Antibody Fv mutants against a BolA family transcriptional regulator

The target was a BolA family transcriptional regulator from Gammaproteobacteria.

Target sequence: MTDNEIIELIQAELPDARVRPDGEGCNFRIAVTSDAFVGKSLLQQHQILNRILKPALESGELHAVTYDTRTPDS

Starting Fv: VH: EVQLVESGGGLVQPGRSLRLSCTASGFTLFVYTISWVRQAPGKGLEWVAEIGIKLRDYHTEYAESVKGRFTISRDDSKSIVYLQMNSLRTEDTALYYCTRSRPRSPGPSPEGYQGMPVWGKGTTVTVSS VL: DIQMTQSPSSVSASVGDRVTITCRASQSISSYLNWYQQKPGKAPKLLIYAASTLRSGVPSRFSGSGSGTDFTLTISSLQPEDFASYFCQQNYSTPYTFGGGTKVEME

Predicted complex (target, then binder):
């Protein structure tokens, strides 16, 4: 998957998200800032992103993914 | 190379059925909304149908002229989108394109601002006695 | 359904002319308007989206303007490769209707 495809998929569910993928091939570090993370634990925030990226993880288009999640005011 | 390739067009009699395929390559199909747009000979463009991504439960929309007769579907594992066309009429005679656009998001969204940047070459459907 | 009324249906022009094509929506579509170019035997090509945003790789002589119901595509100095048909399309709400097209042909 390309950086733009990762951004597109996350923004399809989280339209306010600011997304910065950094990686190559199937291995990415993904920084995401969104209002959807307000009031959620770090685990819950990452679970939101895992649900969104589930098709890519199951297909093998993504393999090693690390998240850096933030709220807009953090 | 990003490509969409349509197939399955042909000559059929009114009232018969036809299934079109749109094969995607060079990009990840499950990220994108896919639409069918048709163009009758010497005429303008007509939007026909669209299918959203899995995150949208594969939401579908249809033009009124085809609703109830056409069904759009997708198989993301095979990178293929289908248009099942039943009860065909002479008015359905056209060149059928598949197109790729950004996934539709909930609420006001930037998806409305980017149009259809990727088109296939089209497949011809002729409905004639 | 939102009707898109495009005018003129055709225009005869020479290389170097300024060409203006208009598109009117039957209700407000904000800025959810796209412009496509189509040459004979080819698929449409997206030129402009969101009324005024030029797609990457499209020459700067193309520009779009408008919001609400009235929209304009302008070619500031027509080139030989610009003789083609042009279509507007709204994508504010389904069905995402197209205008009837404008054929730009050599005088």
């Amino acid at each position: 998957m390309t950086d733009n495809e990762i951004i597109e998929l996350i923004q399809a569910e989280l339209p306010d998200a600011r997304v910065r993928p950094d990686g190559e091939g199937c291995n990415f570090r993904i920084a995401v800032t969104s209002d959807a993370f307000v009031g959620k634990s770090l685990l819950q925030q990452h679970q939101i992103l895992n649900r969104i990226l589930k098709p890519a993880l199951e297909s093998g288009e993504l393999h090693a993914v690390t998240y850096d999640t933030r709220t807009p005011d953090s | 190379e990003v490509q969409l390739v349509e197939s399955g067009g042909g000559l059929v009699q009114p009232g018969r059925s036809l299934r079109l395929s749109c094969t995607a390559s060079g990009f990840t199909l499950f990220v994108y909304t896919i639409s069918w747009v048709r163009q009758a000979p010497g005429k303008g463009l007509e939007w026909v149908a669209e299918i959203g991504i899995k995150l949208r439960d594969y939401h579908t929309e249809y033009a009124e002229s085809v609703k109830g007769r056409f069904t759009i579907s997708r198989d993301d594992s095979k990178s293929i989108v289908y248009l099942q066309m039943n009860s065909l009429r002479t008015e359905d005679t056209a060149l059928y394109y598949c197109t790729r656009s950004r996934p539709r998001s909930p609420g006001p969204s930037p998806e409305g601002y980017q149009g259809m940047p990727v088109w296939g070459k089209g497949t011809t459907v002729t409905v004639s006695s | 359904d939102i009707q898109m009324t495009q005018s003129p249906s055709s225009v005869s022009a020479s290389v170097g002319d300024r060409v203006t094509i208009t598109c009117r929506a039957s209700q407000s579509i904000s800025s959810y308007l796209n412009w496509y170019q189509q040459k004979p035997g080819k698929a449409p090509k997206l030129l402009i989206y969101a009324a005024s945003t030029l797609r990457s790789g499209v020459p700067s002589r193309f520009s779009g303007s408008g919001s609400g119901t009235d929209f304009t595509l302008t070619i500031s100095s027509l080139q030989p490769e610009d003789f083609a048909s042009y279509f507007c399309q709204q994508n504010y709400s389904t069905p995402y209707t197209f205008g009837g097209g404008t054929k730009v042909e050599m005088e």

The site was mostly helical and rich in glutamate. It comprised helical stretches from Glu5 to Glu13 and from Arg51 to Ser59, with the loop residues Met1, Pro15 and Glu61.

Binder residues carry H: or L: for the heavy or light chain, target residues have no prefix, and numbering is sequential along each chain. All structures and binding outcomes were computed rather than measured. Each mutant was made from, and compared with, the reference: the best design up to that point.

1. H:Ile53Trp and H:Arg102Lys were combined. H:Ile53, in CDR-H2, had only grazed Leu9 and Ala12; H:Arg102, in CDR-H3, had salt-bridged Glu8 and hydrogen-bonded to Gln11. For this mutant, predicted binding was worse, and the starting Fv stayed the reference. No reliable pose emerged. Tryptophan may have been too bulky, or lysine a poor substitute for the guanidinium group.

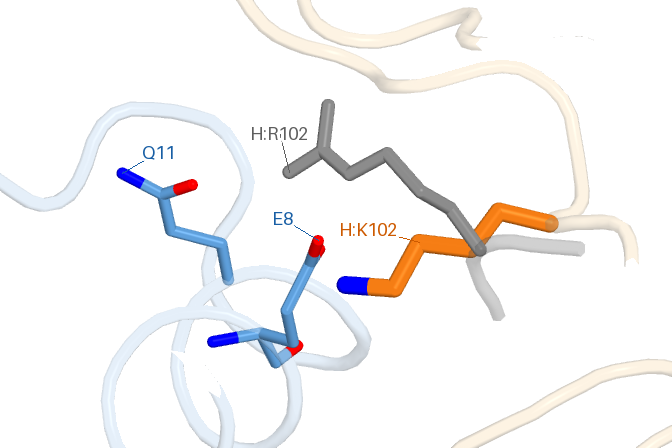
H:Arg102Lys with target Glu8 and Gln11, showing the old side chain in gray, the new in orange and target residues in blue. Here and below, any dashes link polar atoms that lie close in one sampled model; the text counts only contacts that most of the models share.

2. H:Thr28Arg was paired with H:Ser105Pro. H:Thr28, in CDR-H1, had hydrogen-bonded to Glu5, and H:Ser105, in CDR-H3, had rested against Pro15. The mutations tightened the modelled grip, and both entered the reference. H:Arg28 formed salt bridges with Glu5 and Glu61, while H:Pro105 stayed against Pro15. Nearby, H:Phe30 traded Pro55 and Ala56 for Glu5, and H:Val31 gained Glu8 and Leu9. Charge pairing, a stiffer loop or both could have helped.

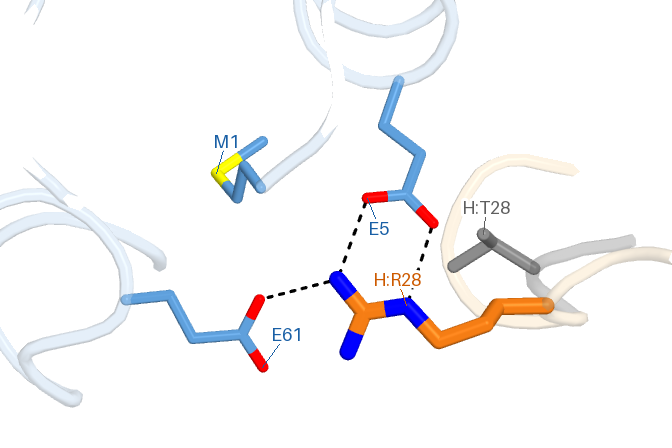
H:Thr28Arg with target Met1, Glu5 and Glu61.

3. H:Leu55Arg replaced a CDR-H2 leucine that lay against Glu13 and Pro55. It was flagged as probably far looser than the reference and was dropped. The complex could not be modelled with confidence. Despite the nearby Glu13, a long, charged side chain may have fitted poorly beside nonpolar Leu9 and Ile52 and positive Arg51.

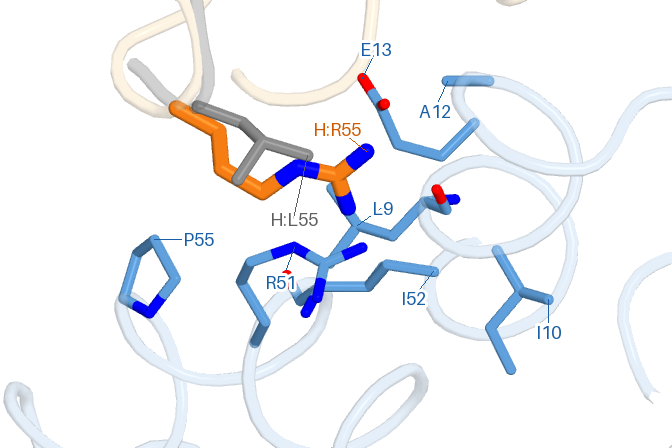
H:Leu55Arg with target Leu9, Glu13, Arg51, Ile52 and Pro55.

4. H:Phe30Thr removed a CDR-H1 ring that touched Met1 and Glu5. Under this mutation, interaction was predicted to be strongly disfavoured, so the reference stood. The binder's placement was uncertain, but a small polar side chain presumably could not cover the same surface as phenylalanine.

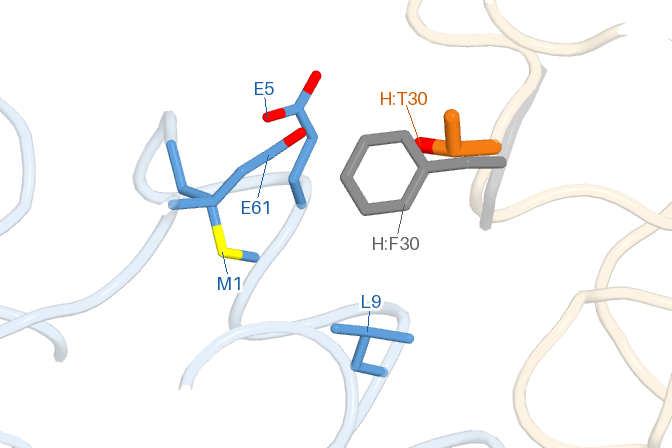
H:Phe30Thr with target Met1, Glu5, Leu9 and Glu61.

5. H:Arg28His came with H:Val31Thr, both in CDR-H1. The arginine had paired with Glu5 and Glu61, and the valine had contacted Glu5, Glu8 and Leu9. Carrying both, the modelled complex appeared much less stable than the reference, and neither was kept. New contacts could not be assigned. Lost charge or a hydroxyl beside Leu9 might have been responsible.

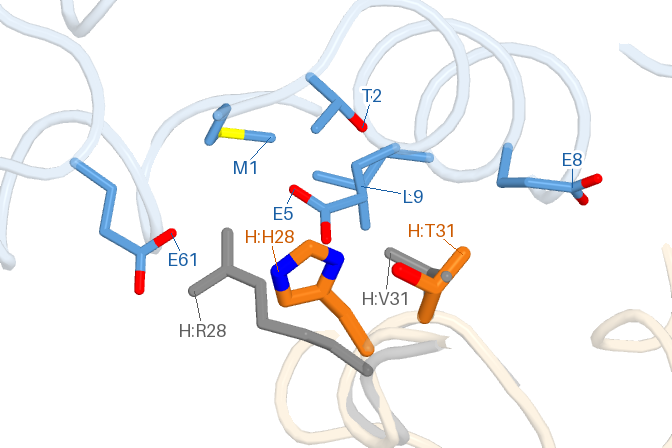
H:Arg28His and H:Val31Thr with target Glu5, Glu8, Leu9 and Glu61.

6. H:Phe30Asn and H:Arg102Lys replaced the ring on Met1 and Glu5 and the arginine bonded to Glu8 and Gln11. For this mutant, computed binding was far worse, leaving the reference unchanged. There was no trustworthy pose. Losing the ring could have sufficed, as in mutant 4, though lysine may have contributed.

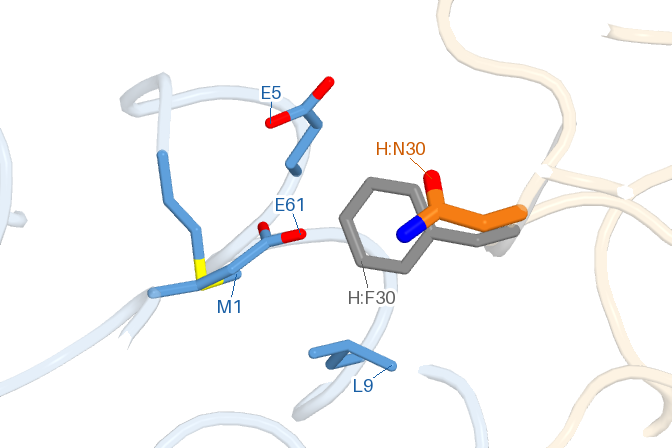
H:Phe30Asn with target Met1, Glu5, Leu9 and Glu61.

7. The binder was altered by H:Leu55Val and H:Arg102Ser. The leucine had touched Glu13 and Pro55, and the arginine Glu8 and Gln11. The predicted grip was greatly loosened, and the pair was discarded. No clear binding mode remained. Both replacements were shorter and perhaps failed to reach the target; serine also lacked a charge for Glu8.

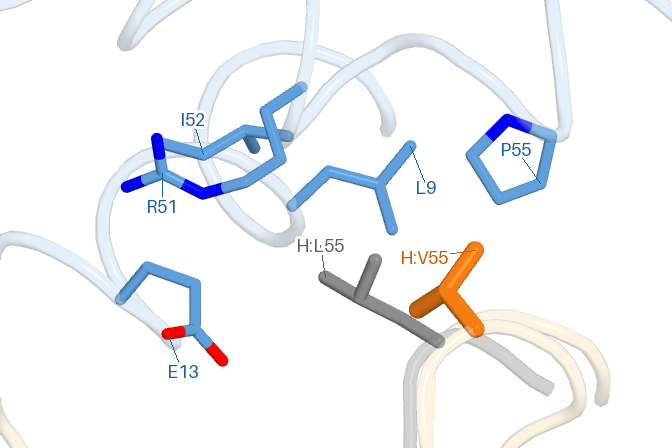
H:Leu55Val with target Leu9, Glu13, Ile52 and Pro55.

8. H:Val31Ile was combined with H:Ser109Ile. The valine had sat against Glu5, Glu8 and Leu9, and the CDR-H3 serine against Pro15. The prediction flagged this mutant as probably much looser than the reference, which was retained. Its geometry was unresolved. Either isoleucine could have crowded a close contact.

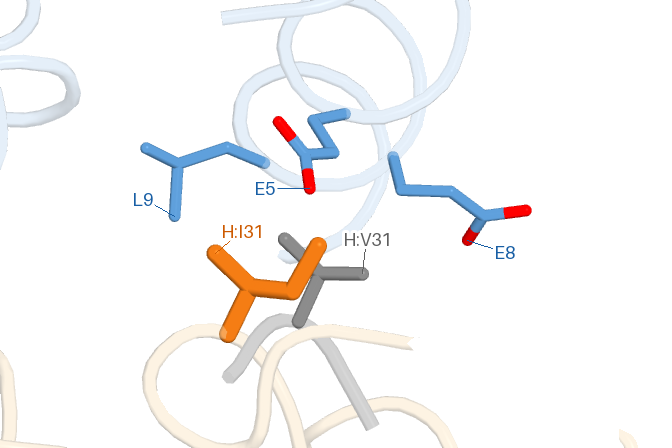
H:Val31Ile with target Glu5, Glu8 and Leu9.

9. H:Val31Tyr changed only the valine facing Glu5, Glu8 and Leu9. With tyrosine there, interaction was expected to be heavily disfavoured, and valine stayed. Although no dependable structure resulted, the simplest reading was that a large ring had too little room against the helix.

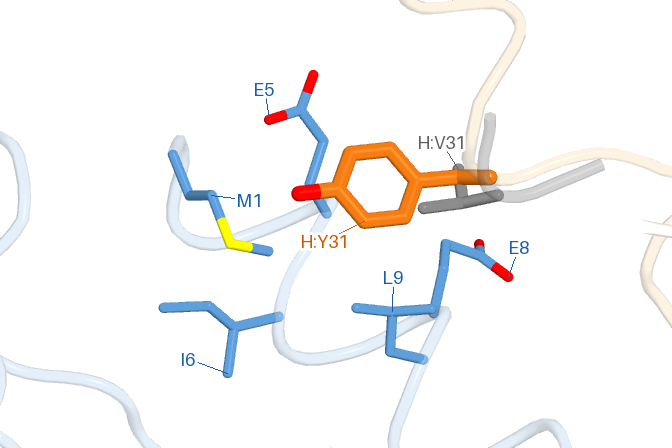
H:Val31Tyr with target Glu5, Ile6, Glu8 and Leu9.

10. H:Pro106Arg replaced a CDR-H3 proline that leaned on Glu13. Carrying it, the predicted complex appeared more stable, and the mutant became the reference. H:Arg106 kept that packing and added a salt bridge to Glu13 and a backbone-to-backbone hydrogen bond with Ala12. H:Arg102 also regained packing against Glu8. The gain likely reflected the positive charge, perhaps helped by a backbone NH, which proline lacks.

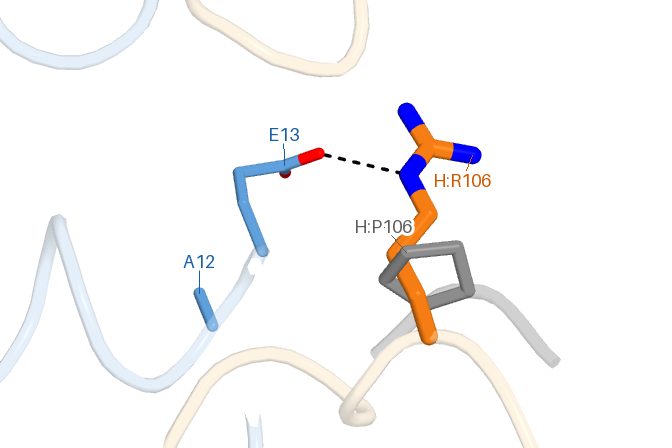
H:Pro106Arg with target Ala12 and Glu13.

11. H:Arg28Tyr and H:Arg102His exchanged two arginines, the first paired with Glu5 and Glu61, the second with Glu8 and Gln11. For this mutant, the interface was predicted to bind far worse, and both arginines remained. The pose was too uncertain to interpret. Largely neutral, rigid rings may have been unable to reproduce those polar bonds.

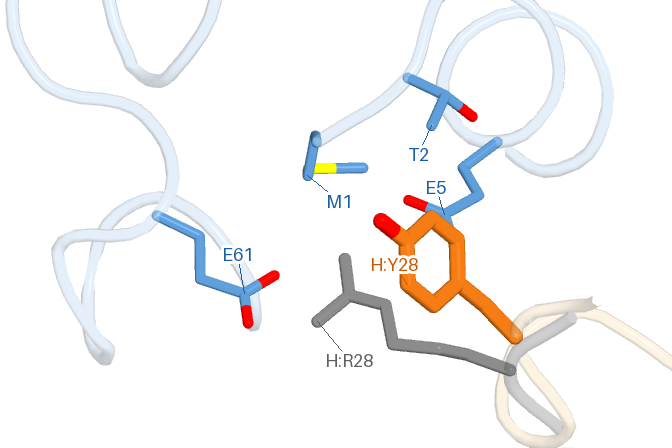
H:Arg28Tyr with target Met1, Thr2, Glu5 and Glu61.

12. H:Arg28Asn and H:Leu55Asn replaced the arginine bridging Glu5 and Glu61 and the leucine then touching Glu13. The computed grip was thereby tightened, and both were carried forward. H:Asn28 packed against and hydrogen-bonded to Glu5 and Glu61, also bonding to Glu5 through its backbone. H:Asn55 hydrogen-bonded to the Ile52 backbone and touched Pro55. H:Phe30 left Glu5 for Leu9, Pro55 and Ala56, while H:Tyr32 lost a bond to Asn4 and H:Pro105 left Pro15. A charge at H:28 thus seemed dispensable, although neither mutation could be credited alone.

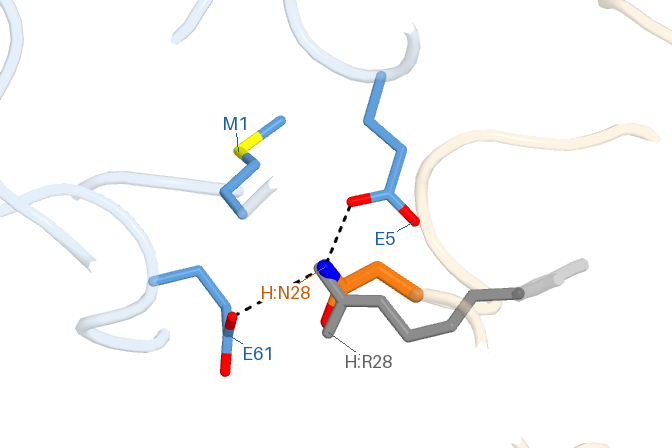
H:Arg28Asn with target Met1, Glu5 and Glu61.

13. H:Phe30Asp accompanied H:Arg106His. The ring had lain among Met1, Leu9, Pro55, Ala56 and Glu61, and the arginine had engaged Ala12 and Glu13. The model flagged the pair as probably far looser than the reference, and it was set aside. No convincing pose was found. Aspartate plausibly clashed with the nonpolar patch and repelled Glu61, while histidine may have forfeited the Glu13 salt bridge.

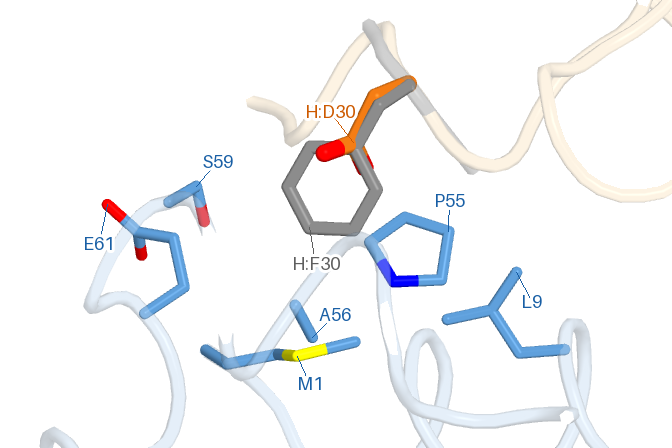
H:Phe30Asp with target Met1, Leu9, Pro55, Ala56 and Glu61.

14. H:Phe27His and H:Phe30Leu were made in CDR-H1. H:Phe27 had merely brushed Glu5, whereas H:Phe30 had covered the patch around Met1 and Pro55. Under these mutations, predicted interaction was strongly disfavoured, and the reference held. Contacts were indeterminate. Leucine may have underfilled the patch, or histidine may have disturbed the loop's shape.

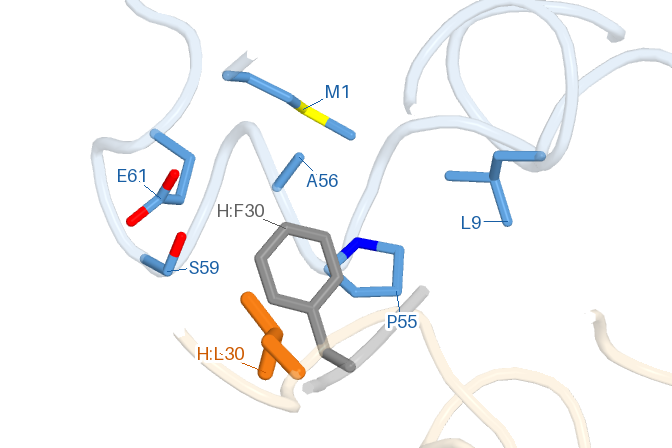
H:Phe30Leu with target Met1, Leu9, Pro55, Ala56 and Glu61.

15. H:Asn28His was paired with H:Tyr32Ile, also in CDR-H1. The asparagine had bonded to Glu5 and Glu61, and the tyrosine had rested on Glu8. Carrying both, the computed complex appeared far less stable than the reference, so neither was adopted. Its arrangement was doubtful. Histidine might have missed asparagine's hydrogen-bond geometry, or isoleucine the contact with Glu8.

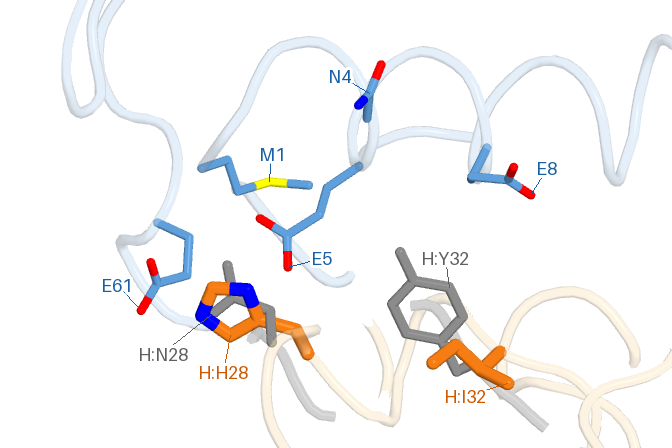
H:Asn28His and H:Tyr32Ile with target Asn4, Glu5, Glu8 and Glu61.

16. H:Phe27Gln came with H:Arg56Tyr. The phenylalanine had scarcely reached Glu5; the CDR-H2 arginine had salt-bridged Glu13 and hydrogen-bonded to the Ala12 backbone. For this mutant, modelled binding was much worse, and the reference was kept. The binder could not be placed reliably. Losing the salt bridge was a plausible cause, though a change in CDR-H1 could not be excluded.

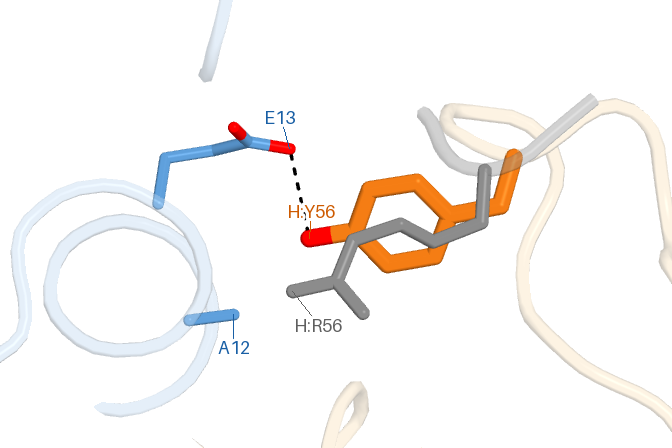
H:Arg56Tyr with target Ala12 and Glu13.

17. The binder was altered by H:Asn55Leu and H:Gly112Leu. The asparagine had contacted the Ile52 backbone and Pro55, while the CDR-H3 glycine had no consistent partner. The predicted grip tightened, and this mutant became the reference. H:Leu55 nestled against Leu9, Ile52 and Pro55, and H:Leu112 reached Gln11 and Pro15. H:Tyr32 gained contact with Glu5 and a hydrogen bond to Glu8, while H:Phe30, H:Val31 and H:Lys54 lost packing against Leu9, Glu8 and Pro55, respectively. Added nonpolar contact from either leucine, or both, probably helped.

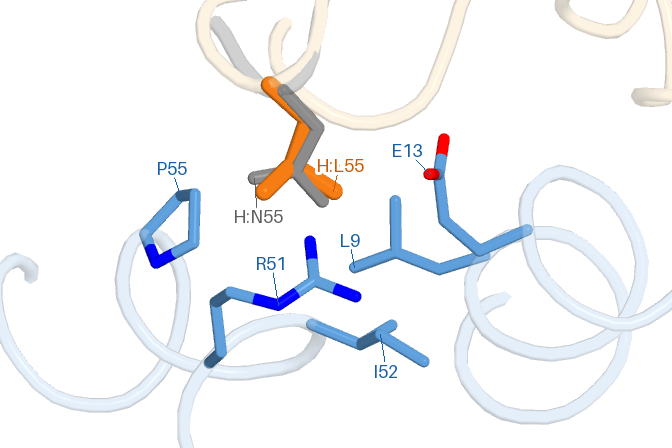
H:Asn55Leu with target Leu9, Ile52 and Pro55.

18. H:Arg106Tyr replaced the arginine that salt-bridged Glu13 and shared a backbone hydrogen bond with Ala12. The prediction flagged it as probably looser than the reference, and arginine was retained. H:Tyr106 preserved the backbone bond and packing against Glu13 but lost the salt bridge, suggesting that the charge mattered. H:Leu55 also shifted from Pro55 to Glu13, and H:Arg102 swapped its Gln11 hydrogen bond for one to the Glu8 backbone.

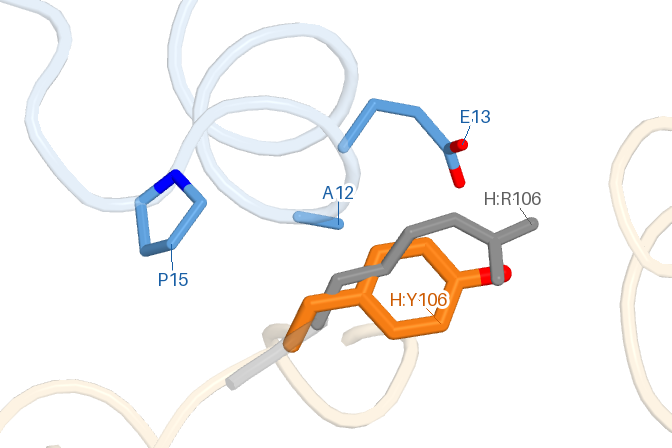
H:Arg106Tyr with target Ala12, Glu13 and Pro15.

The best design overall was mutant 17, which differed from the start by H:Thr28Asn, H:Ser105Pro, H:Pro106Arg and H:Gly112Leu. It was predicted to bind far better than the starting Fv, with a confidently modelled interface.

Final Fv: VH: EVQLVESGGGLVQPGRSLRLSCTASGFNLFVYTISWVRQAPGKGLEWVAEIGIKLRDYHTEYAESVKGRFTISRDDSKSIVYLQMNSLRTEDTALYYCTRSRPRPRGPSPELYQGMPVWGKGTTVTVSS VL: DIQMTQSPSSVSASVGDRVTITCRASQSISSYLNWYQQKPGKAPKLLIYAASTLRSGVPSRFSGSGSGTDFTLTISSLQPEDFASYFCQQNYSTPYTFGGGTKVEME

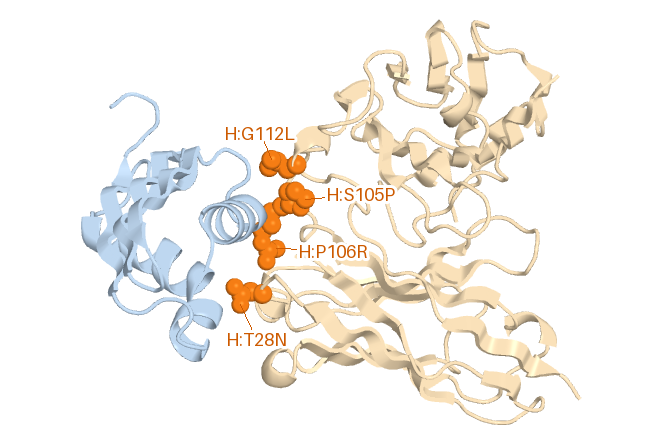
The whole final complex, with the target pale blue, the binder pale orange and side chains that differ from the start as orange spheres.

The predictions favoured a heavy-chain interface combining nonpolar packing with polar partners for the target's glutamates. In CDR-H1, they preferred phenylalanine at H:30 against Met1, Pro55 and Ala56, and compact valine at H:31. The best design placed a hydrogen-bonding asparagine at H:28 between Glu5 and Glu61, and H:Tyr32 beside Glu8. Leucines at H:55 and H:112 covered the Leu9–Ile52 patch and Pro15, although asparagine was also accommodated at H:55.

Arginine at H:106, facing Glu13, was the only predicted gain isolated by a single mutation. H:Arg56 at Glu13 and H:Arg102 at Glu8 and Gln11 also seemed worth keeping, on the evidence of paired mutations only; the salt bridge from H:Lys54 to Glu58 went untested. The predictions argued against small polar residues at H:30, a bulky ring at H:31 and loss of charge at H:106. They also disfavoured arginine at H:55, so even on this acidic site, the value of a positive side chain depended on where it sat.